The target is the SprT-like protein of Staphylococcus carnosus: MDNIKLQKLTESISESDFGLSFKHTAYFNPRLRTTGGRYLLGSHDIEINPKQFEKFGETALIDIIKHELCHYHLHIQRKGYKHKDADFKKLSQKVGAPRFCAAIENYEERANYIYKCLGCGETFKRIRKVNTRKMVCGKCKGKLHLHKHIK

The starting design is an 81-residue minibinder: QTPKELYNFLLRERSELEKRLSRVKEELQEADYDEDIEEKEDMIDYLDYSLETVNAAIEFVKYGTSPYGMVPESVVKFLQQ

Backbone model:
Amino acid sequence: MDNIKLQKLTESISESDFGLSFKHTAYFNPRLRTTGGRYLLGSHDIEINPKQFEKFGETALIDIIKHELCHYHLHIQRKGYKHKDADFKKLSQKVGAPRFCAAIENYEERANYIYKCLGCGETFKRIRKVNTRKMVCGKCKGKLHLHKHIK
Amino acid sequence: QTPKELYNFLLRERSELEKRLSRVKEELQEADYDEDIEEKEDMIDYLDYSLETVNAAIEFVKYGTSPYGMVPESVVKFLQQ
Repeated sequence: MDNIKLQKLTESISESDFGLSFKHTAYFNPRLRTTGGRYLLGSHDIEINPKQFEKFGETALIDIIKHELCHYHLHIQRKGYKHKDADFKKLSQKVGAPRFCAAIENYEERANYIYKCLGCGETFKRIRKVNTRKMVCGKCKGKLHLHKHIK
Repeated sequence: QTPKELYNFLLRERSELEKRLSRVKEELQEADYDEDIEEKEDMIDYLDYSLETVNAAIEFVKYGTSPYGMVPESVVKFLQQ
């Protein structure tokens, strides 16, 4: 699915489920990691995490779009648009939007580096680079070495 | 500084990091429409890394080992004095 199809889907859902036109831009942002999407207060645009569709399919995508459209329409109408606001809770229930999306990545799926202990061979997955001059293996106190850069 | 003082310091650091992580996670949920989402996700990654380090250090101070963690060398050297 590309941005043109995403835009048309978002407009269709806004008309059919909200009875309102979506007049701004919906697009995929691959830099989103843990969130399925977001509504941008400044531009009124909607960003969707492409991994949500790739991992969980069209039903999950539709649910995220409904969720972000709740923020969009309520914000434009100057109503309570935050998750805890009564207006948001009512609208999300009415359109069948989830209040929160499924998590896309856990910690190990976010890992970029594999370190290995030169003393005992134990391996460690990490998201961020480790200063191996300051850290040692907790099992054997051995020296750590960058074994593999995953991404 | 004694091993008990180090242990208590690490417990306080863990508690503070846990509070900060919880706050940033809540801010991220309420910032679905905020352009700062990427910054908050980076902070969560940093806090998760910091908590793994502190938890490994706590385990090492308590048991002399942390089989699945990386431990600051300074903690190891302090305990070997």

The site is a broad surface of loops and strands, rich in arginine and lysine. The binder's second helix lies along target Arg33, Tyr107 and Arg110, while its short strand pairs with the backbone of target Val136. All structures and binding effects here come from computation, not experiment. Below, substituted residues belong to the binder, and the residues they touch to the target.

The first mutant is Gln29Lys, in the first helix, where the glutamine rests against Phe100. Predicted stability is about the same, so the starting design remains the parent sequence. Lysine keeps that contact and adds a backbone hydrogen bond to His83, perhaps offset by contacts lost at target Tyr107 and Arg110.

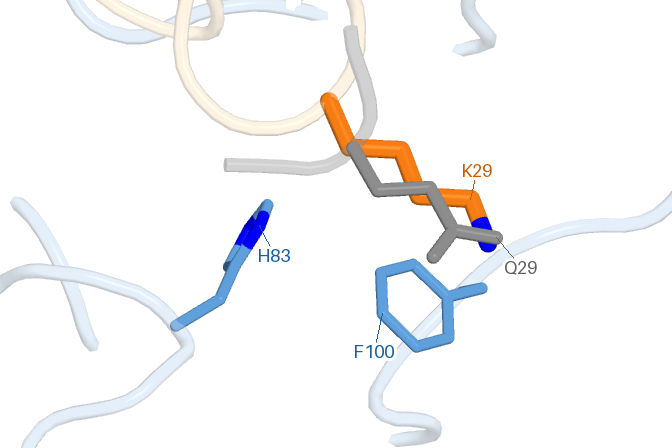
Gln29Lys beside target His83 and Phe100, with the old side chain gray, the new one orange and target residues blue. Dashes in these pictures mark polar contacts in a single prediction; the discussion ignores those that don't recur across predictions.

In Glu41Leu/Val76Ile, the second-helix glutamate starts out salt-bridged to Arg33 and hydrogen-bonded to Thr34, and the third-helix valine touches Lys141. The pair is predicted to destabilize the complex. Ile76 still meets Lys141, but the binder shifts and Leu41 lands on Tyr107, probably because leucine cannot sustain the polar network.

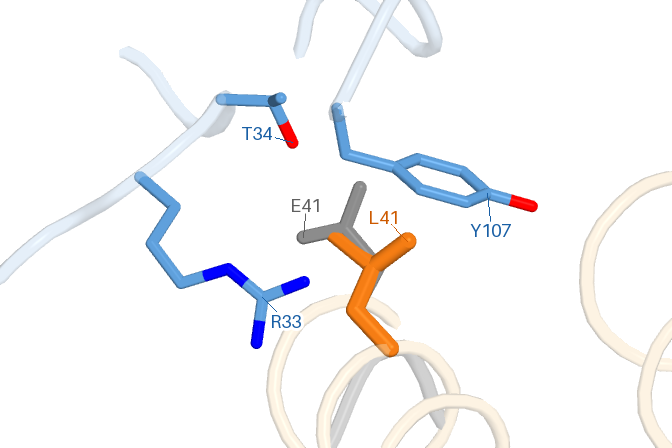
Glu41Leu with target Arg33, Thr34 and Tyr107, the old binder superimposed on the new pose.

Phe60Tyr adds a hydroxyl to a second-helix ring lying against Lys141. By the model, binding is about as likely as before. The tyrosine only grazes Gly138 and Lys141, suggesting that close packing here matters little.

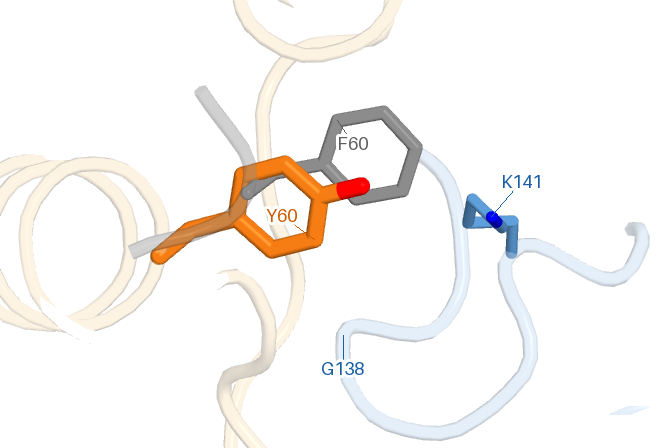
Phe60Tyr near target Gly138 and Lys141.

Met70Ile alters a strand residue nestled among Tyr115, Phe124, Arg126, Val130, Met135 and Leu144. It is predicted to stabilize the complex and enters the parent sequence. Isoleucine keeps every partner except Tyr115, and binder Val71 now packs against Val136. A β-branched side chain may suit the strand while still filling this largely hydrophobic pocket.

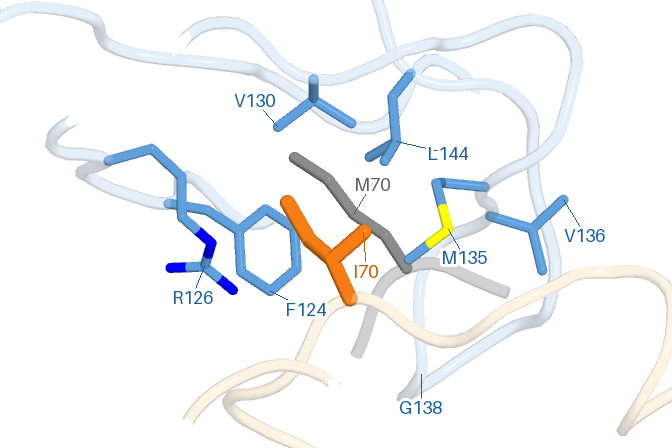
Met70Ile among target Phe124, Arg126, Val130, Met135 and Leu144.

Tyr49Asp/Ile70Met returns methionine to that pocket and replaces a second-helix tyrosine leaning on Arg128. This mutant is more likely to bind, by the model, and becomes the parent sequence. Asp49 forms a salt bridge with Arg126 and hydrogen bonds to Tyr107 and the backbone of Ile127 and Arg128. As the only remaining difference from the start, it earns the credit, probably because a compact carboxylate fits this basic loop.

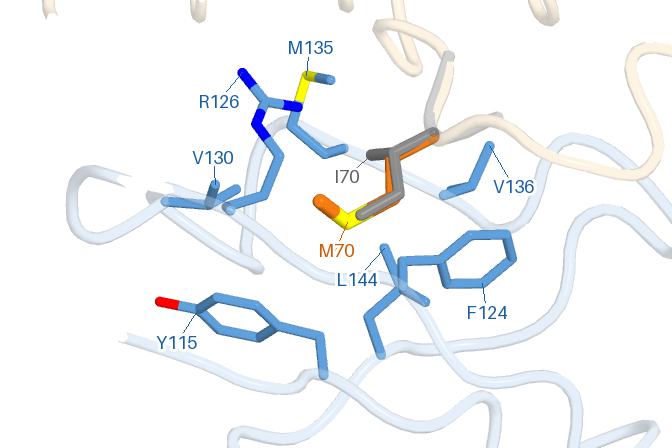
Ile70Met among target Tyr115, Phe124, Arg126, Val130 and Leu144.

Asp49Tyr/Val71Ile exchanges that aspartate, along with the strand valine whose backbone pairs with Val136. The model makes binding less likely. Ile71 keeps the pairing and adds packing, whereas Tyr49 merely rests on Arg126 and Arg128, so the lost polar network is the likely cause.

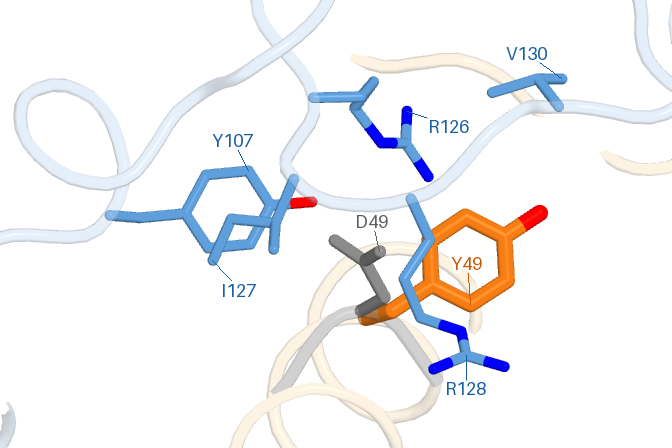
Asp49Tyr with target Tyr107, Arg126, Ile127 and Arg128.

Next comes Gln29Thr/Thr53Trp. Gln29 now hydrogen-bonds to Thr35, His83 and the Tyr39 backbone, while Thr53, in the second helix, bonds to Arg126 and touches Met135. Predicted stability hardly moves, and neither substitution is kept. Thr29 makes a backbone hydrogen bond to His71, and Trp53 lies against Arg126 and Met135, so new contacts may balance those lost.

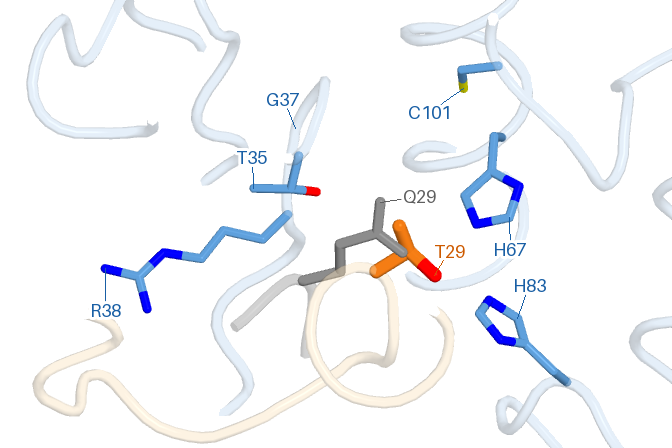
Gln29Thr near target Thr35, Arg38, His67 and His83.

Glu30Phe/Tyr33Ser changes a first-helix glutamate that contacts His71 and Lys82, and a loop tyrosine that brushes Arg38. Together they are predicted to stabilize the complex greatly, and both join the parent sequence. Phe30 settles among Tyr39, Leu41, His71, Tyr81 and Lys82, while Ser33 scarcely reaches Arg38. Burial of the ring in this aromatic patch is a plausible reason, though neither substitution is tested alone.

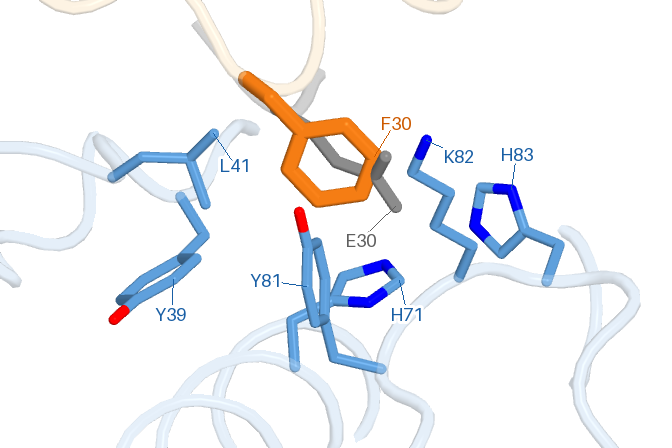
Glu30Phe among target Tyr39, Leu41, His71, Tyr81 and Lys82.

Gln29Asp replaces a side chain that now lies against Arg38 and hydrogen-bonds to Glu68. Binding becomes less likely, by the model. Aspartate keeps the backbone pairing with Tyr39 but bonds to Thr35 instead of Glu68, and binder Phe30 loses its Tyr39 contact. A side chain both short and negative may sit poorly here.

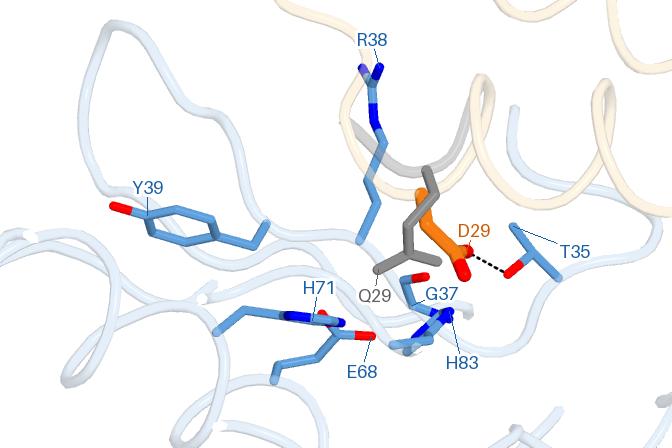
Gln29Asp with target Thr35, Arg38, Tyr39 and Glu68.

Glu41Asp/Ile44Val trims two second-helix residues, the first bonded to Arg33 and Thr34, the second touching Thr34. It is predicted to destabilize the complex slightly. Both keep their partners, but Asp41 loses the hydrogen bonds to the target's backbone, presumably for lack of reach.

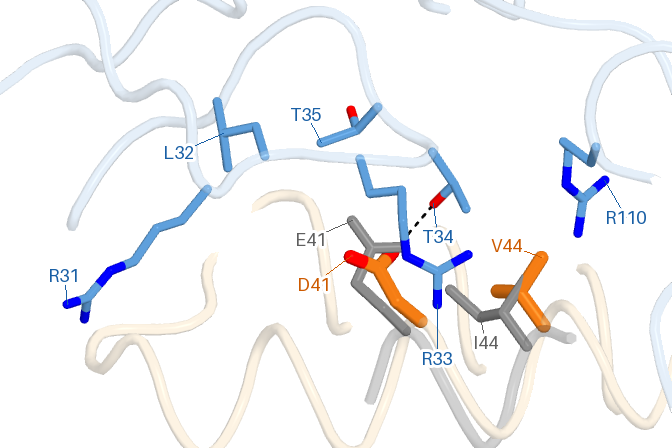
Glu41Asp/Ile44Val beside target Arg33, Thr34 and Thr35.

In Glu26Asn/Asp49Tyr, the first-helix glutamate has a salt bridge to Lys82, and the aspartate holds Tyr107 and Arg126 through Arg128. The mutant is far less likely to bind, by the model. Asn26 hydrogen-bonds to His83, and Tyr49 touches only Arg128. Losing charge pairs in two regions probably explains this, though their shares are unknown.

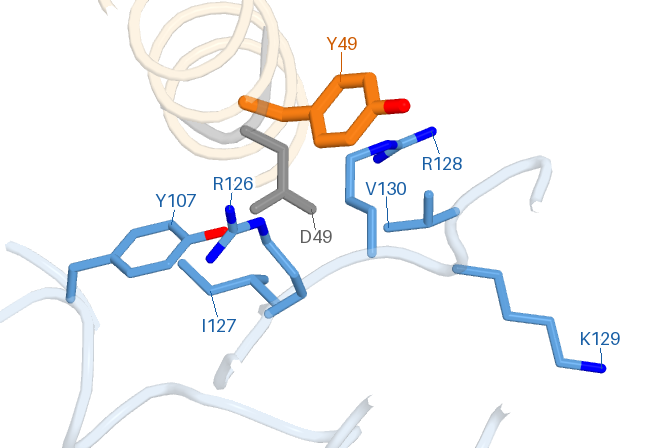
Asp49Tyr near target Tyr107, Arg126, Ile127, Arg128 and Lys129.

Asp34Arg/Glu73Gln involves a loop aspartate bonded to Asn29, Arg31 and Arg38, and a third-helix glutamate that meets Val136 and the Lys134 backbone. The prediction is a destabilized complex. Gln73 preserves its contacts, while Arg34 gives up both salt bridges and sits beside Arg31, making the charge reversal the likely cause.

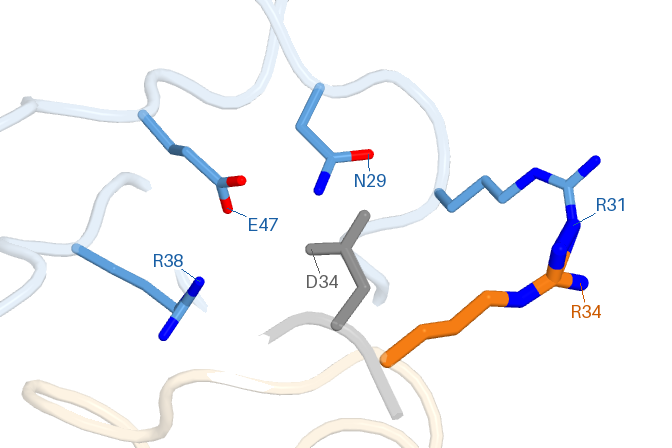
Asp34Arg with target Asn29, Arg31, Arg38 and Glu47.

Glu52Trp/Pro67Thr replaces a second-helix glutamate resting on Tyr107 and a loop proline against Lys139. Modelled stability is essentially unchanged, and the parent sequence stays. Trp52 spreads across Tyr107, Glu108 and Arg126, whereas Thr67 finds no lasting partner, so the effects may cancel or both be small.

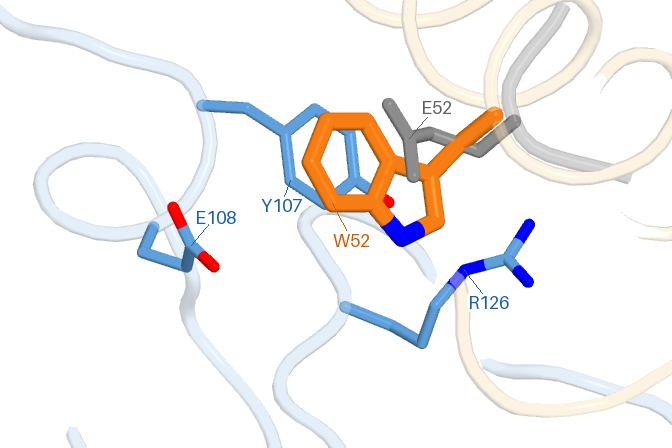
Glu52Trp beside target Tyr107, Glu108 and Arg126.

With Leu28Trp/Asp42Gln, the old residues are a first-helix leucine touching Thr35 and a second-helix aspartate salt-bridged to Arg33. The pair is predicted to destabilize the complex severely. Trp28 contacts Leu32, Thr35 and Arg38, Gln42 only skims Arg128, and binder Asp34 loses its bonds to Asn29 and Arg38. Both the missing charge and crowding by the indole could contribute.

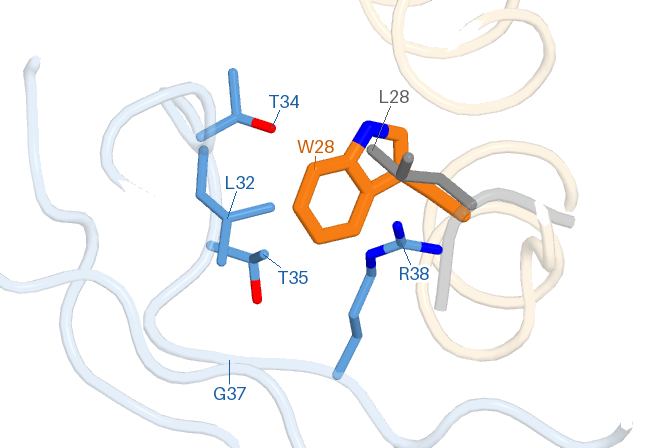
Leu28Trp near target Leu32, Thr35 and Arg38.

Gln29Glu/Thr53Asp puts acids where the glutamine contacts Arg38, Tyr39 and Glu68, and the threonine Arg126 and Met135. By the model, binding is about equally likely, and neither is carried forward. Asp53 salt-bridges to Arg126, and Glu29 hydrogen-bonds to His67, His71 and His83, but repulsion from Glu68 may offset these additions.

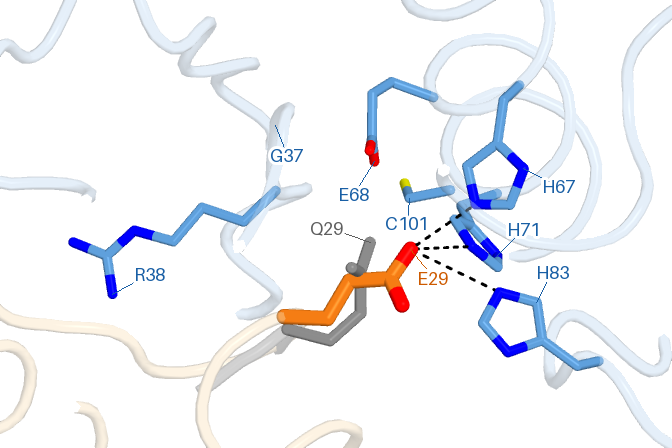
Gln29Glu among target His67, Glu68, His71 and His83.

Asp32Trp/Glu73Met changes a loop aspartate bonded to the Gly42 backbone, and the glutamate beside Lys134 and Val136. Predicted stability holds level, leaving the parent sequence as it is. Trp32 packs against Leu41 and Gly42 and pairs with the latter's backbone, while Met73 keeps the old contacts. Reliance on main-chain bonds may explain the tolerance.

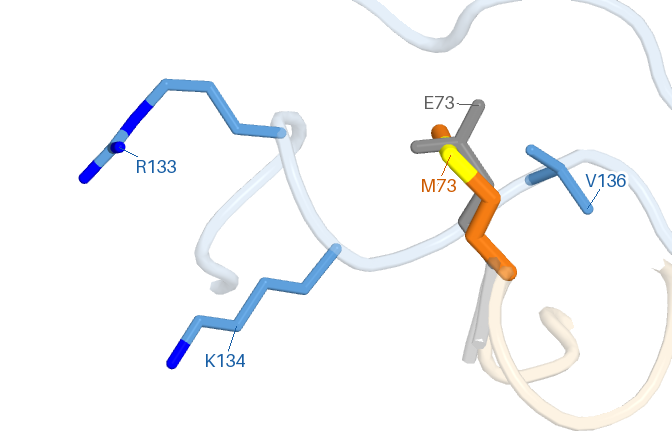
Glu73Met with target Arg133, Lys134 and Val136.

Ile37Val/Glu52Gln alters two second-helix residues, the isoleucine lying against Arg31, Leu32 and Arg38, the glutamate against Tyr107. The model finds this mutant less likely to bind. Val37 no longer reaches Arg31, while Gln52 still touches Tyr107. Reduced packing, less negative charge near a basic surface, or both may be responsible.

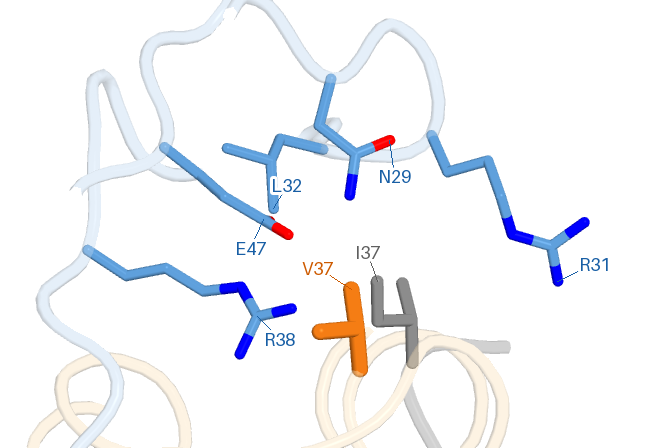
Ile37Val beside target Arg31, Leu32 and Arg38.

Phe60Tyr is tried on the current parent sequence, where the ring still meets Lys141. Predicted stability again barely changes, and phenylalanine stays. Tyrosine makes only glancing contact with Gly138 and Lys141, so its hydroxyl appears to add nothing.

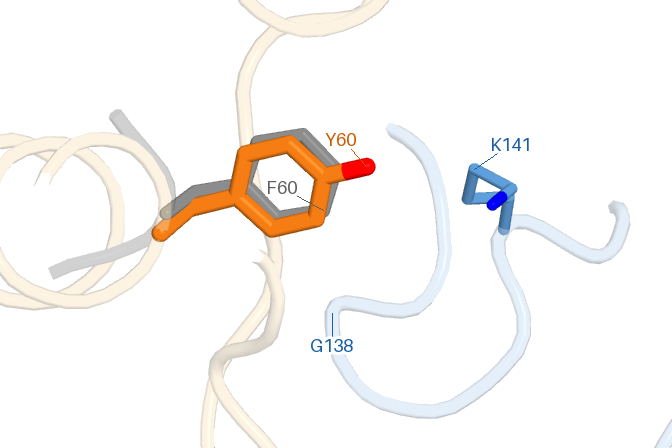
Phe60Tyr beside target Gly138 and Lys141.

The best design overall carries Glu30Phe/Tyr33Ser/Tyr49Asp and, by the model, is far more likely to bind than the start: QTPKELYNFLLRERSELEKRLSRVKEELQFADSDEDIEEKEDMIDYLDDSLETVNAAIEFVKYGTSPYGMVPESVVKFLQQ

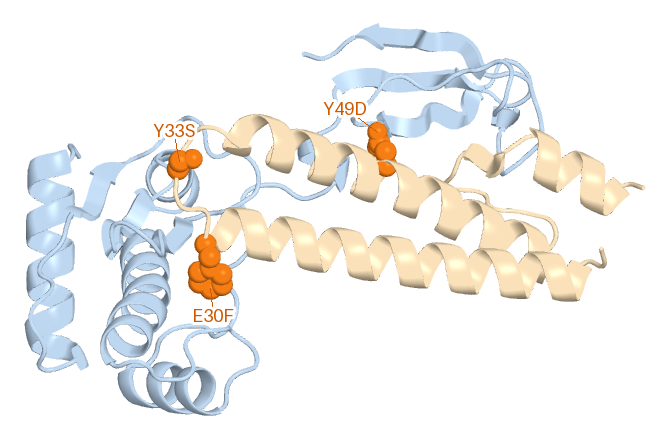
The final complex, with the target pale blue, the binder pale orange and side chains that differ from the start as orange spheres.

The predictions favor a binder with an acidic face between two hydrophobic anchors. The clearest preference is aspartate at binder position 49, against target Tyr107 and Arg126 through Arg128. Paired substitutions also point to keeping binder Asp34, Glu41 and Asp42 opposite target Arg31, Arg33 and Arg38, with Ile37 packed alongside. One anchor is binder Phe30, introduced together with Ser33, in the target's aromatic patch. The other is position 70 on the paired strand, where methionine serves and isoleucine is preferred in the starting background, though untested with Asp49.

Binder positions 32, 53, 60 and 67 appear tolerant, and extra tryptophan contacts bring no predicted gain in the combinations tried. The predictions argue against aspartate at 29 and tyrosine at 49 and, less directly, against bulk at 28, positive charge at 34, and shortening or neutralizing the acids that face the target's arginines.